# Editing a minibinder against a bacterial YbhB/YbcL protein

The target is a bacterial Raf kinase inhibitor-like protein of the YbhB/YbcL family, and the starting design is a helical minibinder of 65 residues.

Target sequence: MPAPFKFTTTPFADGDSMHRDFTCEGSNVSPALEWNGVPDGTKSQTLILEDPDAPRRTFTHWVLFNVPGDTTRLPRGLDVKTAFPKSDPAPREGRNDFGNVGYGGPCPPPGDGPHRYIFRLFAVDTTLELDEGVSNDAVMQAMDGHILAEAERTGTYER

Starting design: VDPFDADSPEFRRLREEMLRYAAERRGRDDDEIMRAMRREVRALAGDDDRKFQFYFYQLYYALFR

The two are predicted to dock like this:
């Protein structure tokens, strides 16, 4: 019986608070993530972390693409070269809305209430021919028509 | 304990300057405003990435809220 495409293990329950280590108030490292049910035909996976509660538009915190199709977990504090030393194509990271490549953790203003930080995982039927440092929009556009499934897990954080 | 002060005089001056800058461009090209914000906050923060992340996010809320 095929498992559904969904997150199985995160260091916070769905909808619950994220530890400060994953935020600007701590170590500012990505959480460990595990999932199951990657569909047949998946050639790559994309992971995007977004804050939809930011003003004006959704704020992108992390863009990671070309994760191998057989991957079911990422370590805490992901370093792509260390985690995927022999992958071809290698996973790459895009530019977050801070303007940096890679993970930029939650950092909402004090007193703004809890924000949702949504980890969106996409199973994609192709690899993306995109350079490191590309925008969330470029990744989303490259995936258009190629998404086999999507899973999500939500953490919250407030200051 | 918050490691950086959102009420510092240097950040207040930056925020006021960027609010004026954004007022002419509001709704036209948010990406241009975002690039200007990154440049100015980087100048304030120097090589301190945690300071950059803190002030950038504060400025983002000031300009786009």
């Amino acid at each position: 019986m095929p498992a559904p495409f969904k997150f199985t293990t995160t260091p916070f329950a769905d909808g619950d608070s994220m530890h400060r280590d994953f935020t600007c108030e701590g170590s500012n490292v990505s959480p460990a993530l595990e999932w199951n049910g990657v569909p047949d035909g998946t050639k790559s996976q994309t992971l995007i972390l977004e804050d939809p509660d930011a003003p004006r538009r959704t704020f992108t915190h992390w863009v990671l693409f070309n994760v191998p199709g057989d991957t079911t977990r990422l370590p805490r504090g992901l370093d792509v070269k260390t985690a995927f030393p022999k992958s071809d194509p290698a996973p790459r990271e895009g530019r977050n809305d801070f303007g940096n490549v890679g993970y930029g953790g939650p950092c909402p203003p004090p007193g703004d209430g809890p924000h949702r930080y949504i980890f969106r995982l996409f199973a994609v039927d192709t690899t993306l021919e995109l350079d490191e440092g590309v925008s969330n929009d470029a990744v989303m556009q490259a995936m258009d028509g190629h998404i086999l499934a999507e899973a999500e897990r939500t953490g919250t954080y407030e200051r | 304990v918050d490691p950086f002060d959102a009420d510092s005089p240097e950040f207040r001056r930056l925020r006021e300057e960027m609010l004026r800058y954004a007022a002419e461009r509001r709704g036209r090209d948010d990406d241009e405003i975002m690039r200007a914000m990154r440049r100015e906050v980087r100048a304030l923060a120097g090589d301190d990435d945690r300071k950059f992340q803190f002030y950038f996010y504060q400025l983002y809320y000031a300009l786009f809220r």

The binder lays its third helix across a surface made mostly of loops. Its Phe52, Gln53, Phe56 and Tyr57 gather around target Phe98, while its Tyr60, Tyr61 and Phe64 lie against target Pro55. From the second helix, Asp30 and Asp31 form salt bridges with target Arg56 and Arg57, and Arg38 reaches the backbone of target Asp97 and Phe98.

All structures and binding outcomes here are computed predictions, with no affinity measurements behind them. Each variant edits the binder and is compared with the parent sequence, the best design up to that point.

1. What happens when Asp49 goes to Glu and Gln53 to Met? Result: predicted binding is stronger, and this variant becomes the parent sequence. Gln53 hydrogen-bonds to target Asn28 and the Gly105 backbone. Met53 gives up those bonds but nestles among target Cys24, Asn28, Phe98, Gly104 and Cys107. Glu49, longer than Asp, gains a hydrogen bond to target Asn100. Either edit could be responsible.

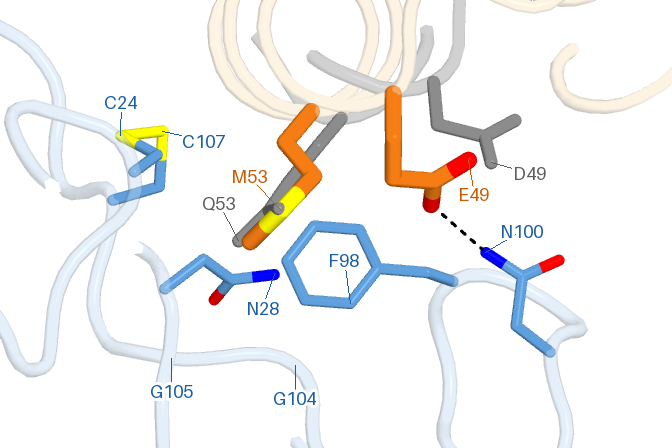
Gln53 to Met and Asp49 to Glu near target Cys24, Phe98 and Asn100, with old side chains gray, new ones orange and target residues blue. Each close-up shows one of several predicted models, with close polar atoms joined by dashes; some don't hold up in repeat predictions, and the text doesn't count them.

2. How do Phe54 to Leu and Arg65 to His fare? Result: predicted binding is about the same, so neither is kept. Leu54 touches target Cys24 and Cys107, where Phe54 leans on target Arg159. At the binder's tail, His65 loses the salt bridge to target Asp112, and binder Asp2 loses its bridge to target Arg159. These ion pairs appear dispensable.

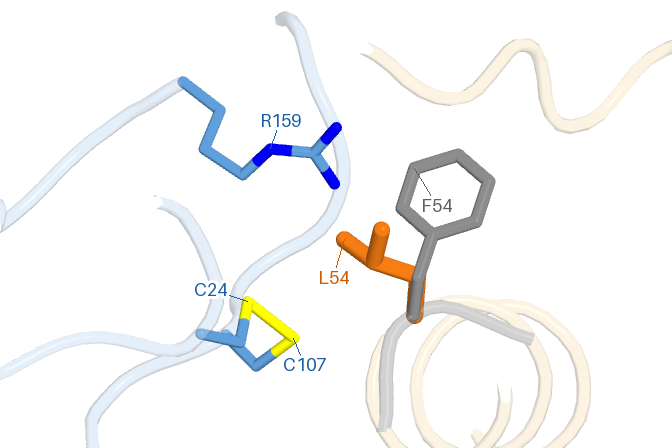
Phe54 to Leu, with target Cys24, Cys107 and Arg159.

3. What does Tyr57 to Met do in the middle of the third helix? Result: predicted binding is much stronger, making this the new parent sequence. Met57 keeps the contacts with target Phe59, Phe98 and Cys107 but drops the tyrosine's hydrogen bond to target His61. Binder Arg38 also gains a salt bridge to target Asp97. A flexible, nonpolar chain probably fits this hydrophobic site better than a rigid ring.

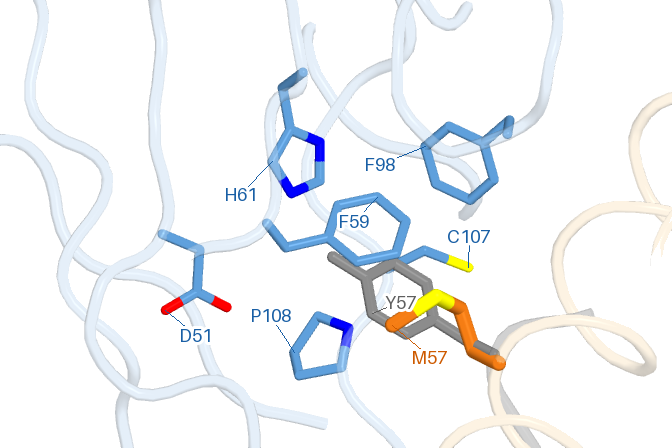
Tyr57 to Met, with target Phe59, His61, Phe98 and Cys107.

4. What about Met57 to Ala with Phe64 to Tyr? Result: the pair is expected to hurt badly and is dropped. Ala57 reaches only target Cys107, losing Phe59 and Phe98, whereas Tyr64 keeps the old contacts with target Pro55 and Arg56. An underfilled site at position 57 is the likelier cause, though the edits come together.

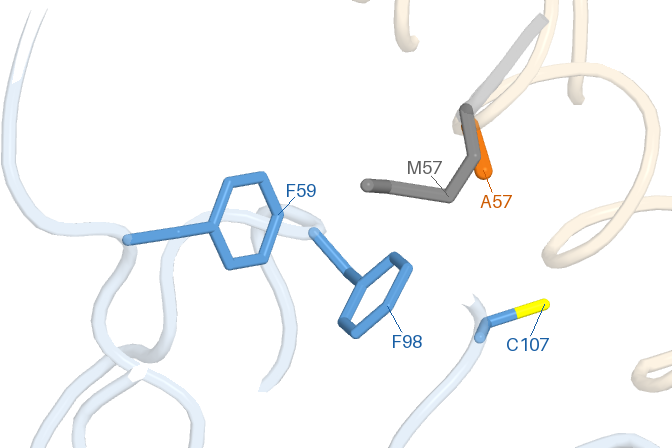
Met57 to Ala, with target Phe59, Phe98 and Cys107.

5. Does Glu16 to Ala, in the first helix, change anything? Result: predicted binding holds level, and Glu16 stays. Neither side chain makes a lasting contact with the target, so the interface has little to gain or lose.

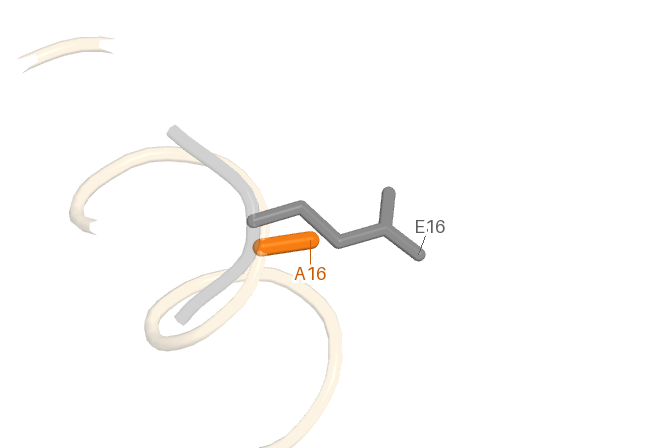
Glu16 to Ala, with no target residue near enough to draw.

6. What follows from Tyr61 to Lys and Arg65 to Gly? Result: no real change in binding is predicted, and the parent sequence stands. Tyr61 rests against target Pro55, Pro109 and His115 and hydrogen-bonds to the histidine. Lys61 retains only Pro109 from that set, but takes over the salt bridge to target Asp112 that Gly65 cannot make. That may offset the missing ring.

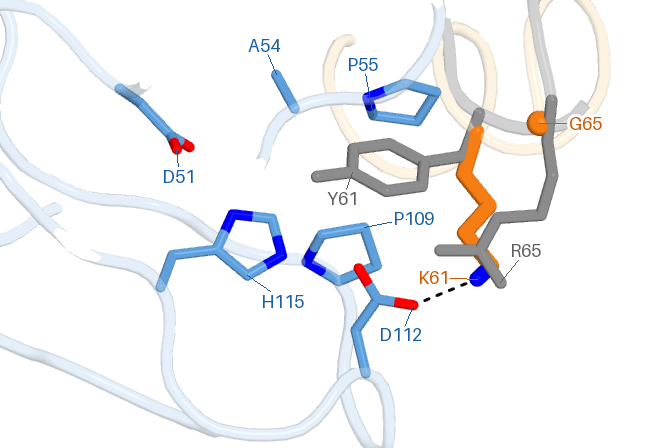
Tyr61 to Lys and Arg65 to Gly, with target Pro55, Pro109, Asp112 and His115.

7. How do Arg38 to Met and Met57 to Phe work out? Result: predicted binding is far weaker, so both are discarded. Met38 still lies against target Phe98 and Gly99 but loses the salt bridge and backbone hydrogen bond to target Asp97. Phe57 touches more than methionine does, adding target Pro108 and Pro109, yet more contact need not mean a better fit. The ring may crowd the site, and the lost polar bonds may contribute.

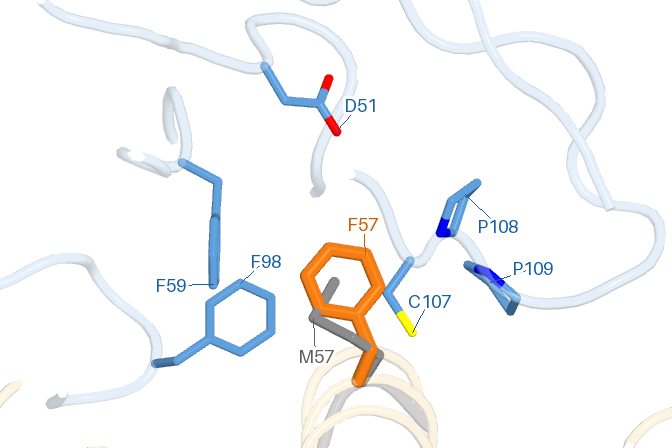
Met57 to Phe, with target Phe59, Phe98, Cys107, Pro108 and Pro109.

8. And Arg38 to Trp with Arg42 to His? Result: the variant is predicted to bind about as well as the parent sequence and is not adopted. Trp38 trades the bonds to target Asp97 for contact with Gly99 and a hydrogen bond to Asn100. Arg42 only grazes target Asn100, and His42 has no regular partner. Arginine thus seems replaceable at position 38, at least in this pairing.

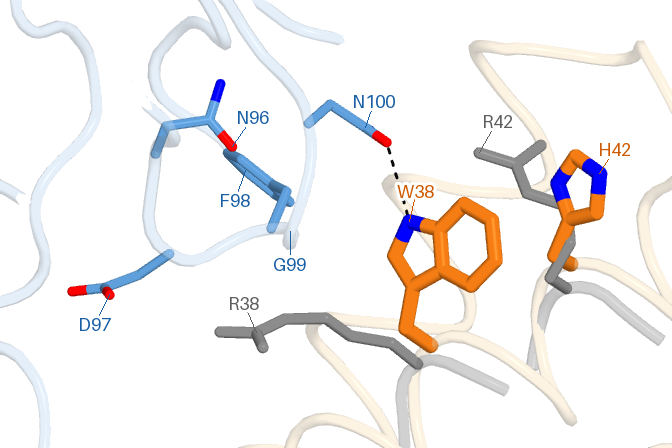
Arg38 to Trp and Arg42 to His, with target Asp97, Phe98, Gly99 and Asn100.

9. What is the effect of Gln58 to Asn? Result: it is expected neither to help nor to hurt, and Gln58 remains. The glutamine just brushes target Pro109 and Pro110, and the shorter asparagine falls out of reach, giving up very little.

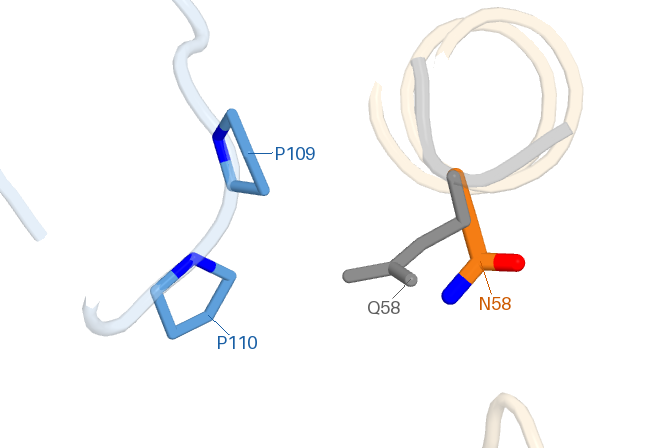
Gln58 to Asn, with target Pro109 and Pro110.

10. Where do Arg38 to Tyr and Tyr60 to Phe lead? Result: predicted binding is weaker, and the parent sequence is retained. Tyr38 keeps a hydrogen bond to the target Asp97 backbone but cannot form the salt bridge. Phe60 still sits against target Pro55 and Phe59, without the hydroxyl that bonds to the Pro55 backbone. Since variant 8 tolerates losing Arg38, the hydroxyl is a plausible cause, but it is not tested alone.

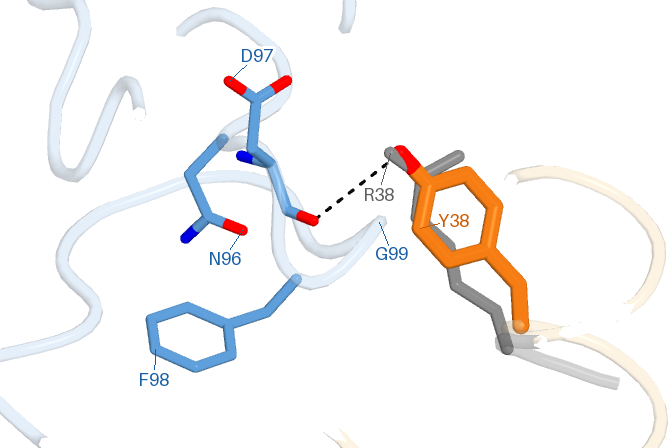
Arg38 to Tyr, with target Asp97, Phe98 and Gly99.

11. What comes of Arg26 to Tyr and Phe64 to Trp? Result: predicted binding hardly moves, and neither edit goes forward. Position 26 lies in a binder loop with no stable target contact either way. Trp64 stays on target Arg56 but leaves Pro55, suggesting that this end of the helix can accommodate a different ring.

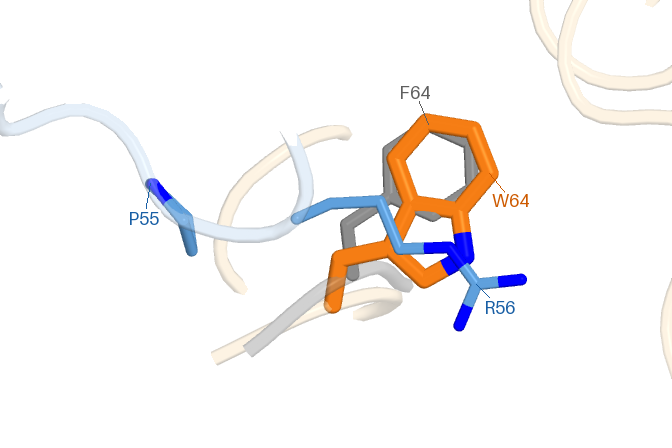
Phe64 to Trp, with target Pro55 and Arg56.

12. How does the binder respond to Met53 to Ala and Arg65 to Gly? Result: these edits are expected to hurt and are set aside. Ala53 only skims target Cys24, Phe98 and Cys107, where methionine fills the space between them. Gly65 loses the bridge to target Asp112, a loss tolerated in variant 2, so suspicion falls mainly on the gap at position 53.

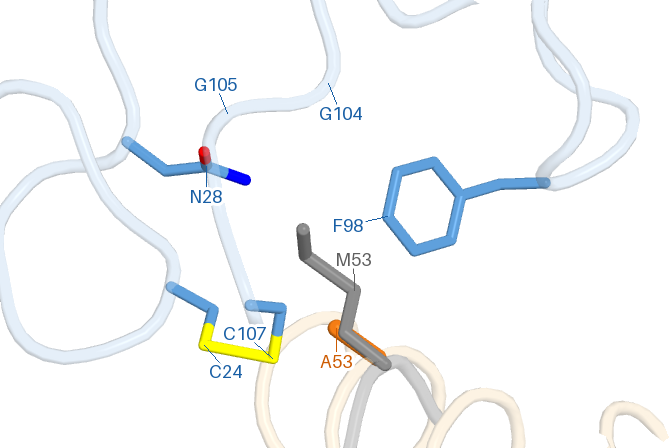
Met53 to Ala, with target Cys24, Asn28, Phe98, Gly104 and Cys107.

13. What if Arg26 goes to Gln and Arg65 to His? Result: predicted binding is essentially unchanged, as is the parent sequence. Gln26, like the arginine, has no settled target contact. His65 gives up target Asp112 and sits at the fringe of Pro55. The tail's salt bridge again seems to add little, perhaps because water competes for exposed charges.

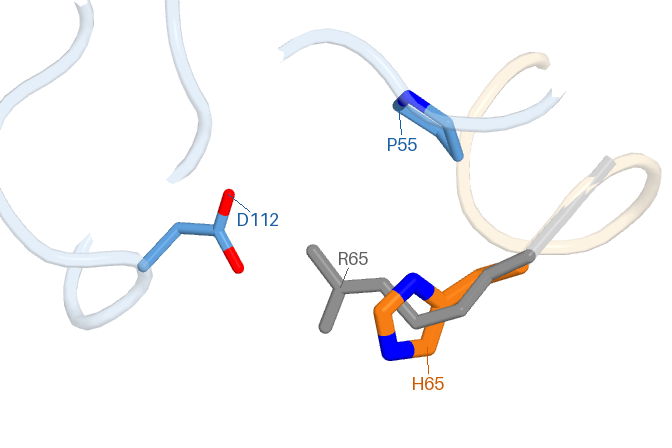
Arg65 to His, with target Pro55 and Asp112.

14. What happens with Met53 to Ala and Tyr61 to Lys? Result: much weaker binding is predicted, and the variant is dropped. Ala53 again loses its close fit against target Cys24, Phe98 and Cys107. Lys61 pairs with target Asp112 but leaves Pro55 and His115. Both variants carrying Ala53 do worse, which points to methionine's value there; losing the Tyr61 ring may cost more once that support is gone.

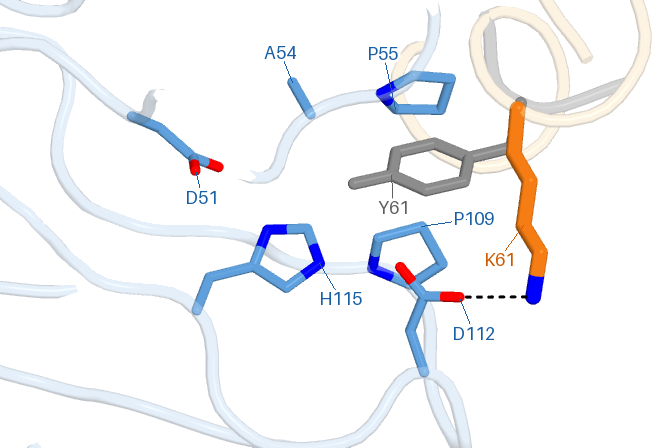
Tyr61 to Lys, with target Pro55, Pro109, Asp112 and His115.

15. How do Phe54 to Asn and Phe56 to Met compare? Result: predicted binding is on a par with the parent sequence, which stays. Asn54 exchanges packing against target Cys24, Glu25, Cys107 and Arg159 for a hydrogen bond to Arg159. Met56 keeps target Phe98 but loses Phe59. Neither ring appears essential, despite sitting so near the methionines.

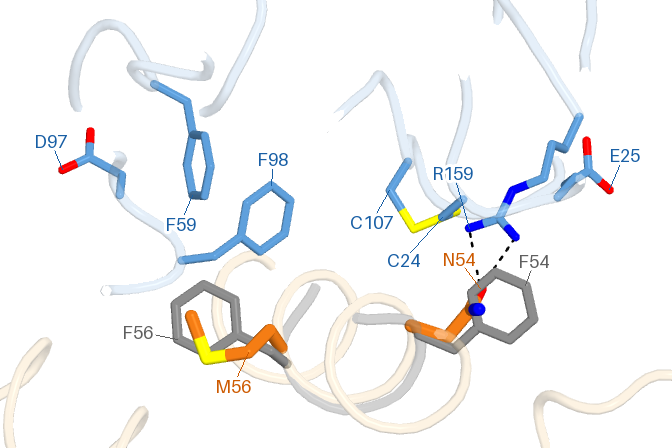
Phe54 to Asn and Phe56 to Met, with target Cys24, Phe59, Phe98 and Arg159.

16. What does Phe52 to Ile bring? Result: the edit is expected to be neutral and is not kept. Phe52 presses against target Phe98, while Ile52 makes only glancing contact with Phe98 and Asn100. Binder Arg42 gains hydrogen bonds to target Asn100 and the Gly99 backbone, which may compensate.

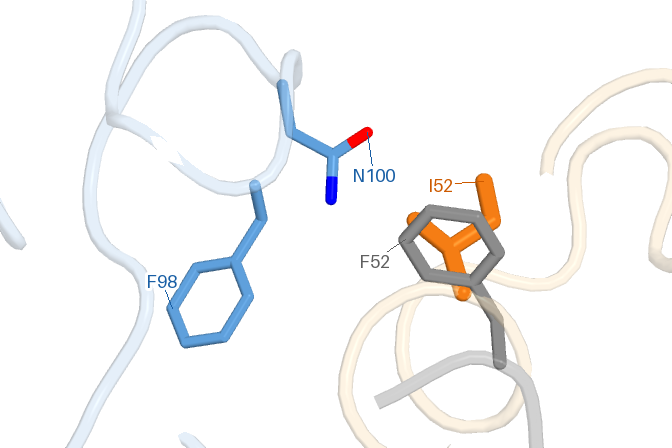
Phe52 to Ile, with target Phe98 and Asn100.

17. What about Asp30 to Tyr with Phe52 to Met? Result: predicted binding is again similar, so the parent sequence carries on. Tyr30 replaces a salt bridge to target Arg56 with packing against Arg56 and Arg57, as aromatic rings often do with arginine. Met52, like isoleucine, makes little contact with target Phe98, and binder Arg42 again bonds to target Asn100.

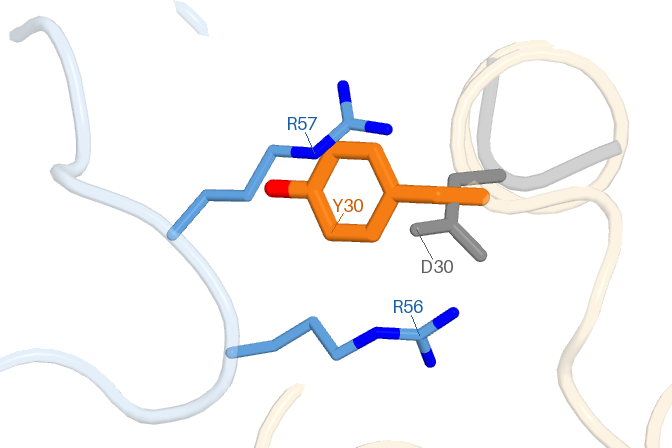
Asp30 to Tyr, with target Arg56 and Arg57.

18. What do Ser8 to Leu and Gln58 to Asn do together? Result: they are expected to help, and both are carried forward. Position 8, in a binder loop, has no steady target contact before or after, and Asn58 loses a faint touch on target Pro109 and Pro110. Asn58 alone is neutral in variant 9, which implicates Leu8 or the combination. The contacts do not explain the gain.

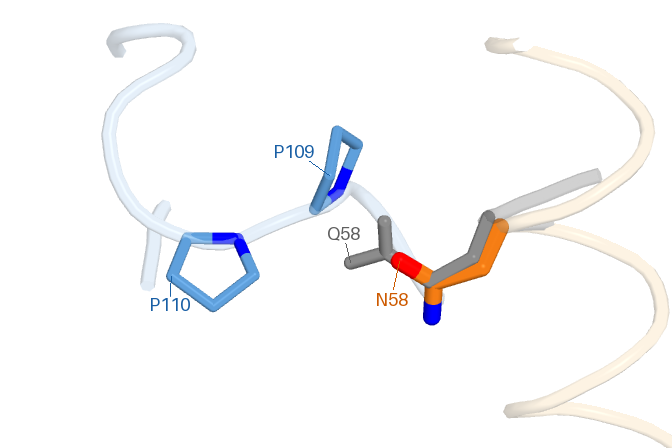
Gln58 to Asn, with target Pro109 and Pro110.

Variant 18 is the best design overall, with a confidently modelled interface and far stronger predicted binding than the start. It carries Ser8 to Leu, Asp49 to Glu, Gln53 to Met, Tyr57 to Met and Gln58 to Asn.

Final design: VDPFDADLPEFRRLREEMLRYAAERRGRDDDEIMRAMRREVRALAGDDERKFMFYFMNLYYALFR

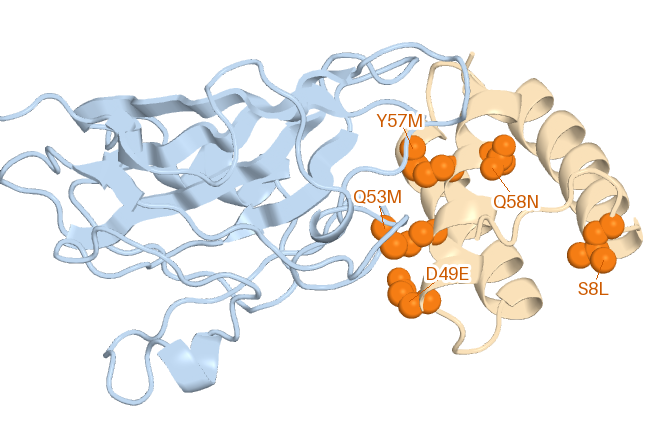
The final complex, with the target pale blue, the binder pale orange and side chains that differ from the start as orange spheres.

So what does this target want? The predictions favor a helix that fills the hydrophobic patch around target Cys24, Phe59, Phe98 and Cys107 with long, flexible, nonpolar side chains. Binder positions 53 and 57 appear to carry the interface, with methionine favored at both and the clearest evidence at 57. They argue against alanine at either position and against an aromatic ring at 57, although alanine and phenylalanine are tested only alongside other edits.

Around that core, the predictions support keeping Tyr60, whose hydroxyl reaches the target Pro55 backbone, and more tentatively Tyr61. Arg38 suits target Asp97; a variant with Trp there holds level, while those with Met or Tyr do worse. Binder positions 30, 52, 54, 56, 64 and 65 tolerate the substitutions tried. For this target, the predictions favor getting the central fit right before adding salt bridges at the rim.